# Substitutions in a nanobody designed against acylphosphatase

The target is acylphosphatase from Vanessa tameamea: MLLLLTTINGSFKTYCSTATATMALRNIDFEAYGRVQGVFFRKYIKQQADMLQLKGWCRNTSRGTVEGQMQGPSYNLEKMSNCLVNPANPRVLIEKVEFKNDKHITEYTFSNFDIRRDD

The starting nanobody, numbered sequentially along its chain, is: QVQLVESGGGLVQAGGSLRLSCAASGLSGGLSVMGWFRQAPGKEREFVAAISRQGITQYADSVKGRFTISRDNSKNTQYLQMNSLKPEDTAVYYCAALLIHGAGDYILEYYWGQGTQVTVSS

Predicted structure:
């Protein structure tokens, strides 16, 4: 299931301060809150990240959240951000997703997108 | 502080119609997507419909063609017109808003109303 995050994409892009080209590589850290553990959310995240050719990782936390890091072209990261707040899995209930360390990078620092061991 | 208040739920016979309303307060500046989710007893909450501030809409396949979402930005109110209702539409309907918060680091956050019961009898 997908909400129309694209209807706020322009403002979302401006809000994220992505002033350079949309093909520029970025790094974004994230943490998702809600009913996100024990519902196959990390599997969903990896599947979407692989389809969008994003690199990074995600894991369960002792806080009851799912955290991770994702790297790729700006427009694919925007699509992934929508997947995080609007997962297709009905067992997942998102309350909020925090995004931090949104930075331009010159090269990937991960080769894949992996599910990591719990923190 | 964002607050969402639903109204318009009730009991209706199959094939009937209802119109839900959701009044929002605290939607200061920034972007929002407003919409409806529903939850039947013993089932997961499911997406029903959404509308952007610009009027772009999206519907769940199960309601497409029967339900229409609209939005009056001057009143900070959204509406769900539900036609050709079926017993399967019986649920608590929740108004929802997805907002962006923050400067620099940022948060995408859902806000929810209290829910309004819709019951469709055969």
């Amino acid at each position: 299931m997908l909400l129309l995050l694209t209807t706020i994409n322009g403002s979302f892009k401006t809000y994220c301060s992505t002033a350079t080209a949309t093909m520029a590589l970025r790094n974004i850290d994230f943490e998702a809150y809600g009913r996100v553990q024990g519902v196959f959310f990390r599997k969903y995240i990896k599947q979407q990240a692989d389809m969008l050719q994003l690199k990074g990782w995600c894991r369960n936390t002792s806080r009851g959240t799912v955290e991770g890091q994702m790297q790729g072209p700006s427009y694919n990261l925007e699509k992934m951000s929508n997947c995080l707040v609007n997962p297709a899995n009905p067992r997942v209930l998102i309350e909020k997703v925090e995004f931090k360390n949104d930075k331009h990078i010159t090269e990937y620092t991960f080769s894949n997108f992996d599910i990591r061991r719990d923190d | 502080q964002v607050q969402l208040v639903e109204s318009g739920g009730g009991l209706v016979q199959a094939g009937g119609s209802l119109r839900l309303s959701c009044a929002a307060s605290g939607l200061s500046g920034g972007l929002s997507v407003m919409g409806w989710f529903r939850q039947a007893p013993g089932k997961e909450r499911e997406f029903v419909a959404a509308i952007s501030r610009q009027g772009i809409t999206q519907y769940a396949d199960s309601v497409k063609g029967r339900f229409t979402i609209s939005r009056d930005n001057s009143k900070n109110t959204q509406y769900l017109q539900m036609n050709s209702l079926k017993p399967e539409d019986t649920a608590v309907y929740y108004c929802a808003a997805l907002l962006i918060h923050g400067a620099g680091d940022y948060i995408l956050e859902y806000y929810w109303g209290q829910g309004t019961q819709v019951t469709v009898s055969s």

All structures and binding outcomes are computational predictions, and none has been measured.

Step 1. The binder receives Leu31→Val in CDR1 and Tyr106→Leu, Leu108→Arg and Tyr110→Leu in CDR3. Leu31 touches target Ile8, while the other three pair backbone to backbone with target Phe99, Val97 and Glu95. The variant is predicted to be strongly detrimental, with no reliable binding pose. One possible cause is the charge introduced where Leu108 meets the target's nonpolar Phe12, Val85 and Phe99.

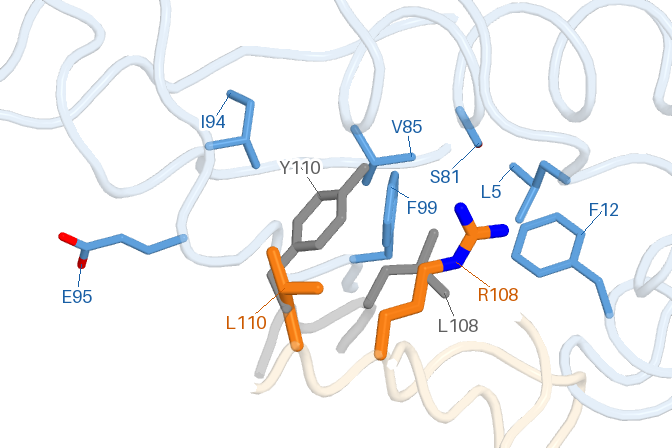
Tyr110→Leu and Leu108→Arg are overlaid on the earlier pose, with old side chains gray, new ones orange and target residues, including Val85 and Phe99, blue. Throughout, dashed lines are the polar contacts of just the one model drawn; the text follows the consensus of the predictions, so the two can differ.

Step 2. His101→Glu alters a CDR3 residue with no steady target contact. Modelling suggests that it greatly hinders recognition of the target. The binder can no longer be placed with confidence, which the contacts do not explain.

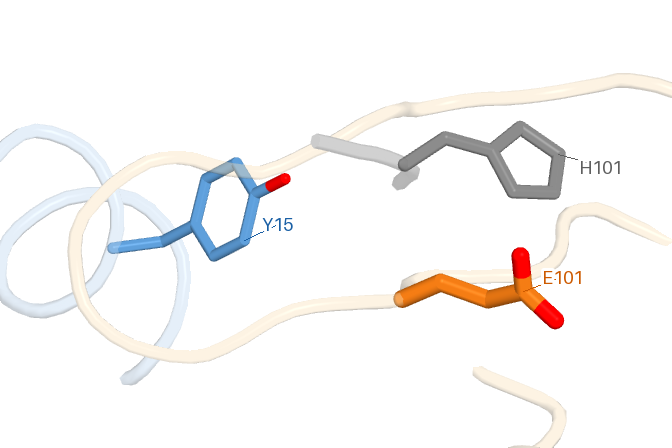
His101→Glu is overlaid on the earlier pose near target Tyr15.

Step 3. Asp105→Gly and Tyr106→Ile change adjacent binder residues. Asp105 lies against target Lys100 and hydrogen-bonds to the Asn101 backbone, while Tyr106 rests on target Tyr15 and Phe99. The prediction is a large loss in affinity, with no dependable pose. Added flexibility or lost aromatic packing may unsettle CDR3.

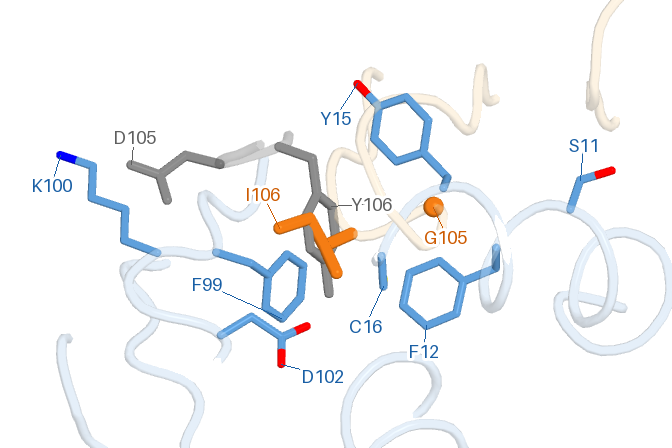
Tyr106→Ile and Asp105→Gly are overlaid on the earlier pose near target Tyr15, Phe99 and Lys100.

Step 4. The binder takes Val33→Gln and Glu109→Arg. Val33 only grazes target Leu4, Thr7 and Ile8, and Glu109 lies against target Lys96. The computed verdict is stabilizing for binding, and this becomes the working design. The pose shifts, shedding framework contacts with target Met1 and Pro90. Gln33 hydrogen-bonds to target Asn86, and Arg109 stays against Lys96 despite their like charges. The new bond may outweigh that repulsion, but neither substitution is tested alone.

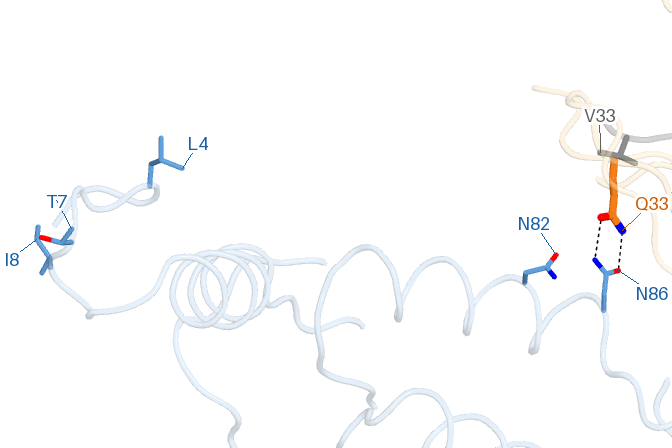
Val33→Gln is shown with target Leu4, Thr7, Ile8 and Asn86.

Step 5. CDR3 receives Leu98→Val, Asp105→Ala, Tyr106→Lys and Leu108→Gly. Both leucines touch target Val85, while Asp105 and Tyr106 meet target Lys100 and Phe99. Introducing these gives a steep decline in predicted binding and no credible pose. Stripping nonpolar cover from Val85 and Phe99 plausibly contributes.

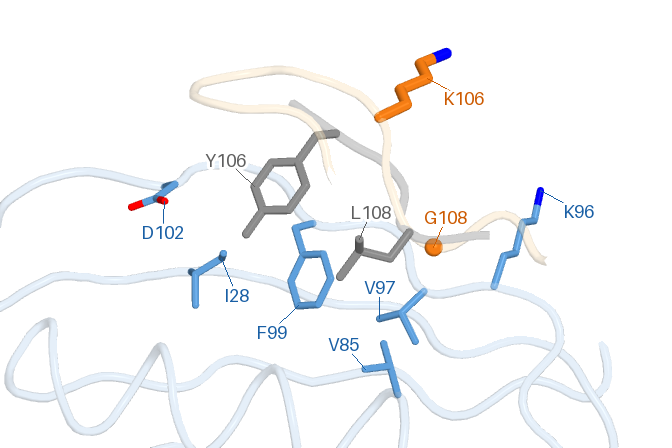
Leu108→Gly and Tyr106→Lys are overlaid on the earlier pose near target Val85 and Phe99.

Step 6. Gln58→Arg replaces a CDR2 residue that hydrogen-bonds to the backbone of target Asn86. The net result is greatly improved predicted binding, and the substitution joins the working design. Arg58 both hydrogen-bonds to Asn86 and lies against it, suggesting that the longer side chain adds packing while still supplying a hydrogen-bond donor.

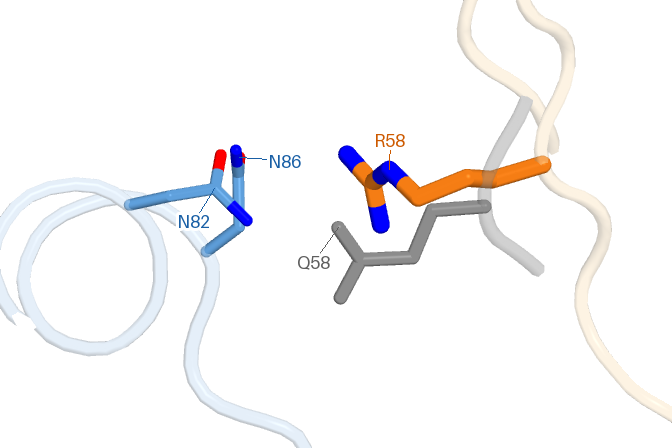
Gln58→Arg is shown with target Asn82 and Asn86.

Step 7. CDR3 takes Leu98→Tyr, Tyr106→Ala, Arg109→Lys and Tyr110→Asn. The original residues touch target Val85, Phe99, Lys96 and Ile94, respectively, and Tyr110 also hydrogen-bonds to target Asn86 and the Val85 backbone. The set is computed to be highly detrimental, leaving the pose uncertain. Losing both existing tyrosine rings, or crowding Val85 with a new one, could be responsible.

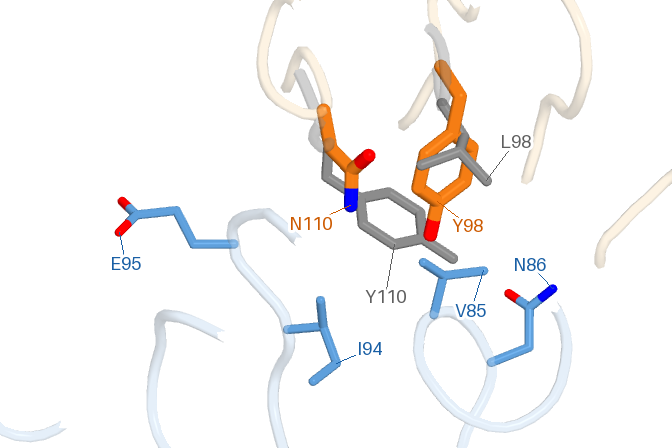
Tyr110→Asn and Leu98→Tyr are overlaid on the earlier pose near target Val85, Asn86 and Ile94.

Step 8. The binder receives Gln33→Ile, Arg58→Asn, Leu98→Gly and Ile107→Leu. Gln33 and Arg58 hydrogen-bond to target Asn86, Leu98 touches target Val85, and Ile107 contacts target Lys96 and Glu98. The model indicates severely hindered recognition and finds no reliable pose. Isoleucine has no side-chain donor and glycine no side chain, so the hold around Val85 and Asn86 probably suffers.

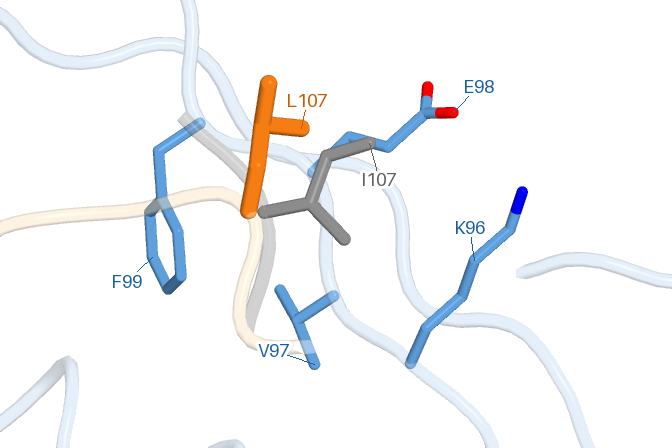
Ile107→Leu is overlaid on the earlier pose near target Lys96 and Glu98.

Step 9. Arg58→Ser, Leu98→Phe, Asp105→Glu and Tyr110→Phe replace binder residues touching target Asn86, Val85, Lys100 and Ile94, respectively. A large loss in affinity is expected, and no convincing complex emerges. Serine's short reach and phenylalanine's missing hydroxyl may both cost hydrogen bonds around Asn86.

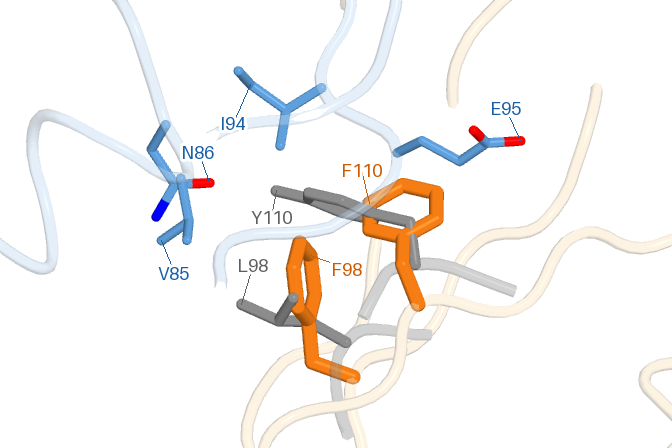
Tyr110→Phe and Leu98→Phe are overlaid on the earlier pose near target Val85 and Asn86.

Step 10. Arg53→Val changes a CDR2 residue that makes no consistent contact with the target. It is modelled as strongly destabilizing for binding, with no trustworthy pose. The contacts offer no explanation.

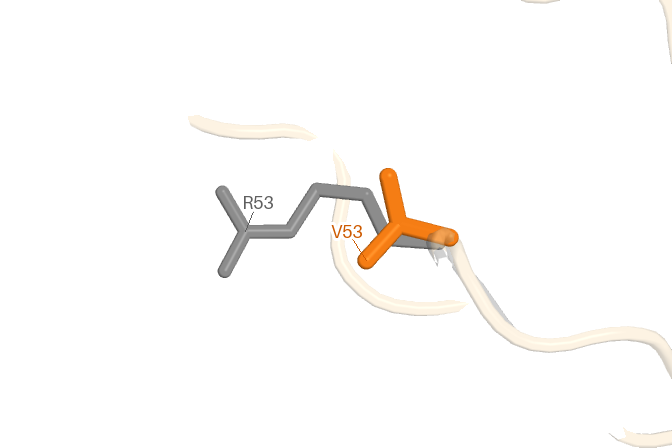
Arg53→Val is overlaid on the earlier pose, with no target residue close enough to draw.

Step 11. Asp105→Gly, now alone, removes the binder side chain at the contact with target Lys100 and the Asn101 backbone. It brings a sharp decline in computed binding and leaves the pose unresolved. Aspartate may anchor this end of the paired segment, whereas glycine may loosen it.

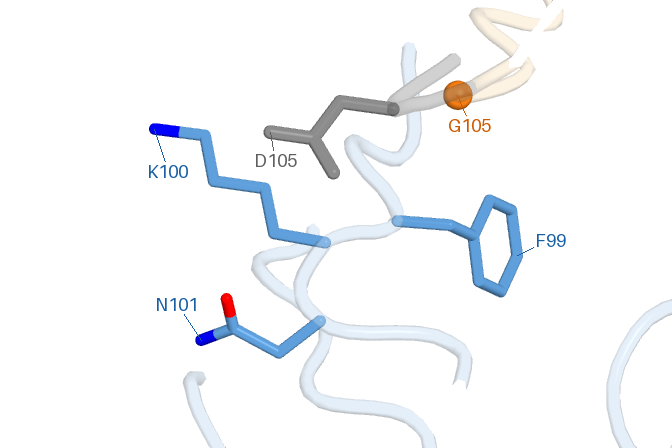
Asp105→Gly is overlaid on the earlier pose near target Lys100 and Asn101.

Step 12. The binder takes Ser32→Leu, Gln54→Ser, Ala103→Arg and Ile107→Thr. Only Ile107 has steady contacts, with target Lys96 and Glu98. Overall, predicted binding improves, and all four enter the working design. Thr107 keeps only the Lys96 contact, the other three still make no steady ones, and binder Tyr110 gains packing against target Val85. Threonine may suit its charged surroundings while retaining a strand-favoring branched shape, but no single substitution can be credited.

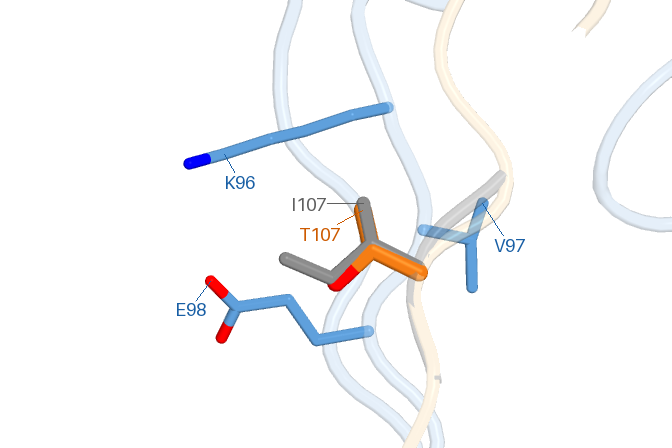
Ile107→Thr is shown with target Lys96, Val97 and Glu98.

Step 13. Arg58→Ser, Leu98→Pro, Asp105→Glu and Tyr106→Ile alter the binder's contacts with target Asn86, Val85, Lys100 and Phe99, respectively. The prediction rates them very detrimental and gives no assured pose. Proline may distort the base of CDR3, and serine probably cannot match arginine's contact with Asn86.

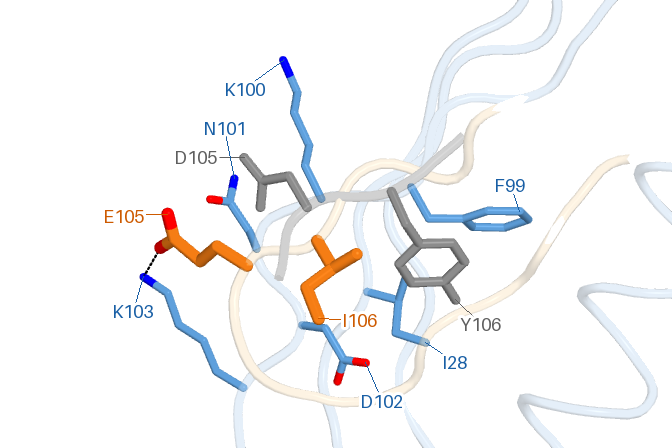
Tyr106→Ile and Asp105→Glu are shown with target Phe99, Lys100 and Asn101.

Step 14. The binder receives Gln33→Leu, Tyr106→Val, Thr107→Glu and Tyr110→Gln. Gln33 and Tyr110 hydrogen-bond to target Asn86, while Tyr106 and Thr107 touch target Phe99 and Lys96. Modelling points to much weaker recognition, without a well-defined pose. The loss of aromatic packing and of a polar partner for Asn86 is a plausible cause.

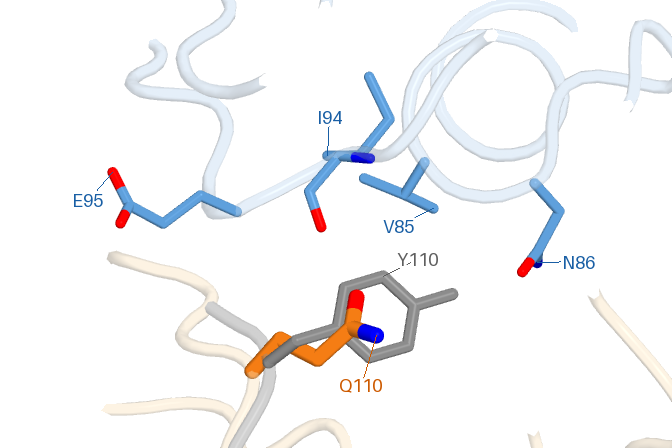
Tyr110→Gln is overlaid on the earlier pose near target Val85, Asn86 and Ile94.

Step 15. CDR3 takes Leu98→Asp, Asp105→Ala, Tyr106→Gly and Leu108→Ile. The leucines cover target Val85, Tyr106 and Leu108 touch target Phe99, and Asp105 bonds to the target's Asn101 backbone. Affinity is expected to fall steeply, and the binder cannot be reliably placed. A carboxylate beside nonpolar Val85 and a glycine within the paired strand are both likely liabilities.

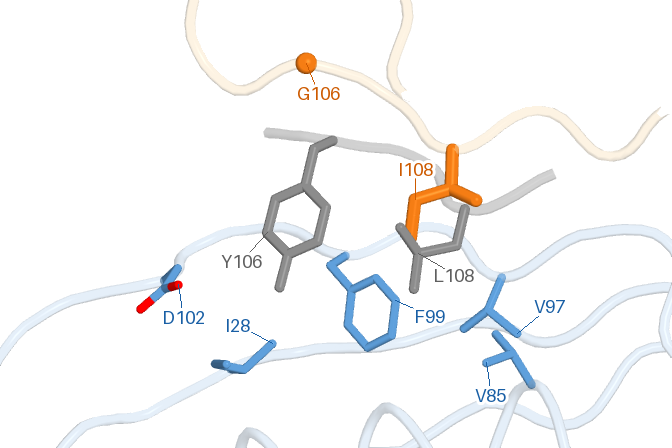
Leu108→Ile and Tyr106→Gly are overlaid on the earlier pose near target Val85, Val97 and Phe99.

Step 16. Tyr110→Met replaces the binder residue that lies against target Val85 and Ile94 and hydrogen-bonds to Asn86 and the backbones of Val85 and Glu95. The computed verdict is destabilizing for binding, so tyrosine stays. Met110 keeps the backbone pairing and rests against Glu95, and binder Phe47 gains contact with target Pro90. Tyrosine's other contacts disappear, probably because methionine has neither its ring nor its hydroxyl.

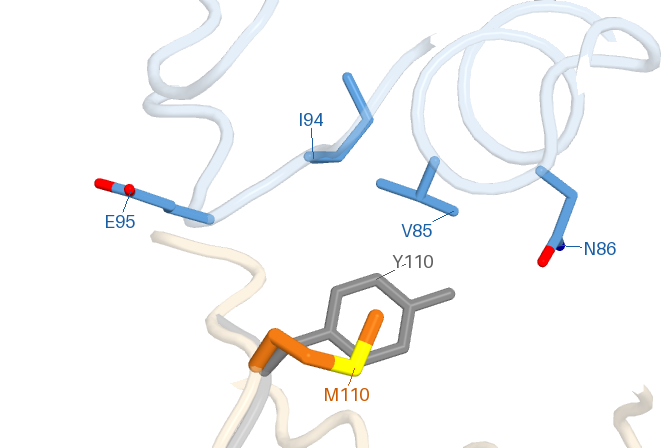
Tyr110→Met is shown with target Val85, Asn86, Ile94 and Glu95.

The best design is the working design from step 12, predicted to bind far better than the start and with a confidently modelled interface. It carries Ser32→Leu, Val33→Gln, Gln54→Ser, Gln58→Arg, Ala103→Arg, Ile107→Thr and Glu109→Arg.

Its sequence is: QVQLVESGGGLVQAGGSLRLSCAASGLSGGLLQMGWFRQAPGKEREFVAAISRSGITRYADSVKGRFTISRDNSKNTQYLQMNSLKPEDTAVYYCAALLIHGRGDYTLRYYWGQGTQVTVSS

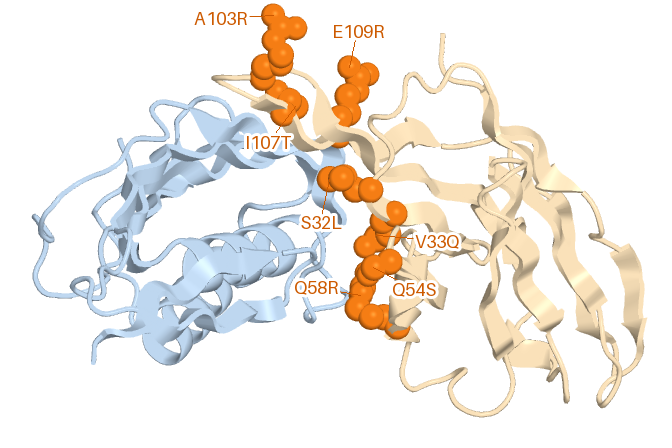
The final complex shows the target in pale blue and the binder in pale orange, with side chains that differ from the start as orange spheres.

The predictions favor a binder whose CDR3 residues 106, 108 and 110 pair with the target strand at Phe99, Val97 and Glu95. Leucines at binder positions 98 and 108 and an aromatic ring at 106 cover target Val85 and Phe99, although these are changed only in combinations. Target Asn86 is best served by long hydrogen-bonding side chains: Gln33, Arg58 and Tyr110. Single substitutions support Arg58, Tyr110 and Asp105 most directly. In the framework, Glu44 forms a salt bridge with target Arg35, and Phe37 and Trp112 meet target Leu93.

The predictions disfavor glycine at binder position 105, methionine at 110, and combinations that shrink or charge the side chains covering Val85 and Phe99. They also disfavor Arg53→Val and His101→Glu, so a binder residue without steady target contact is not necessarily free to change.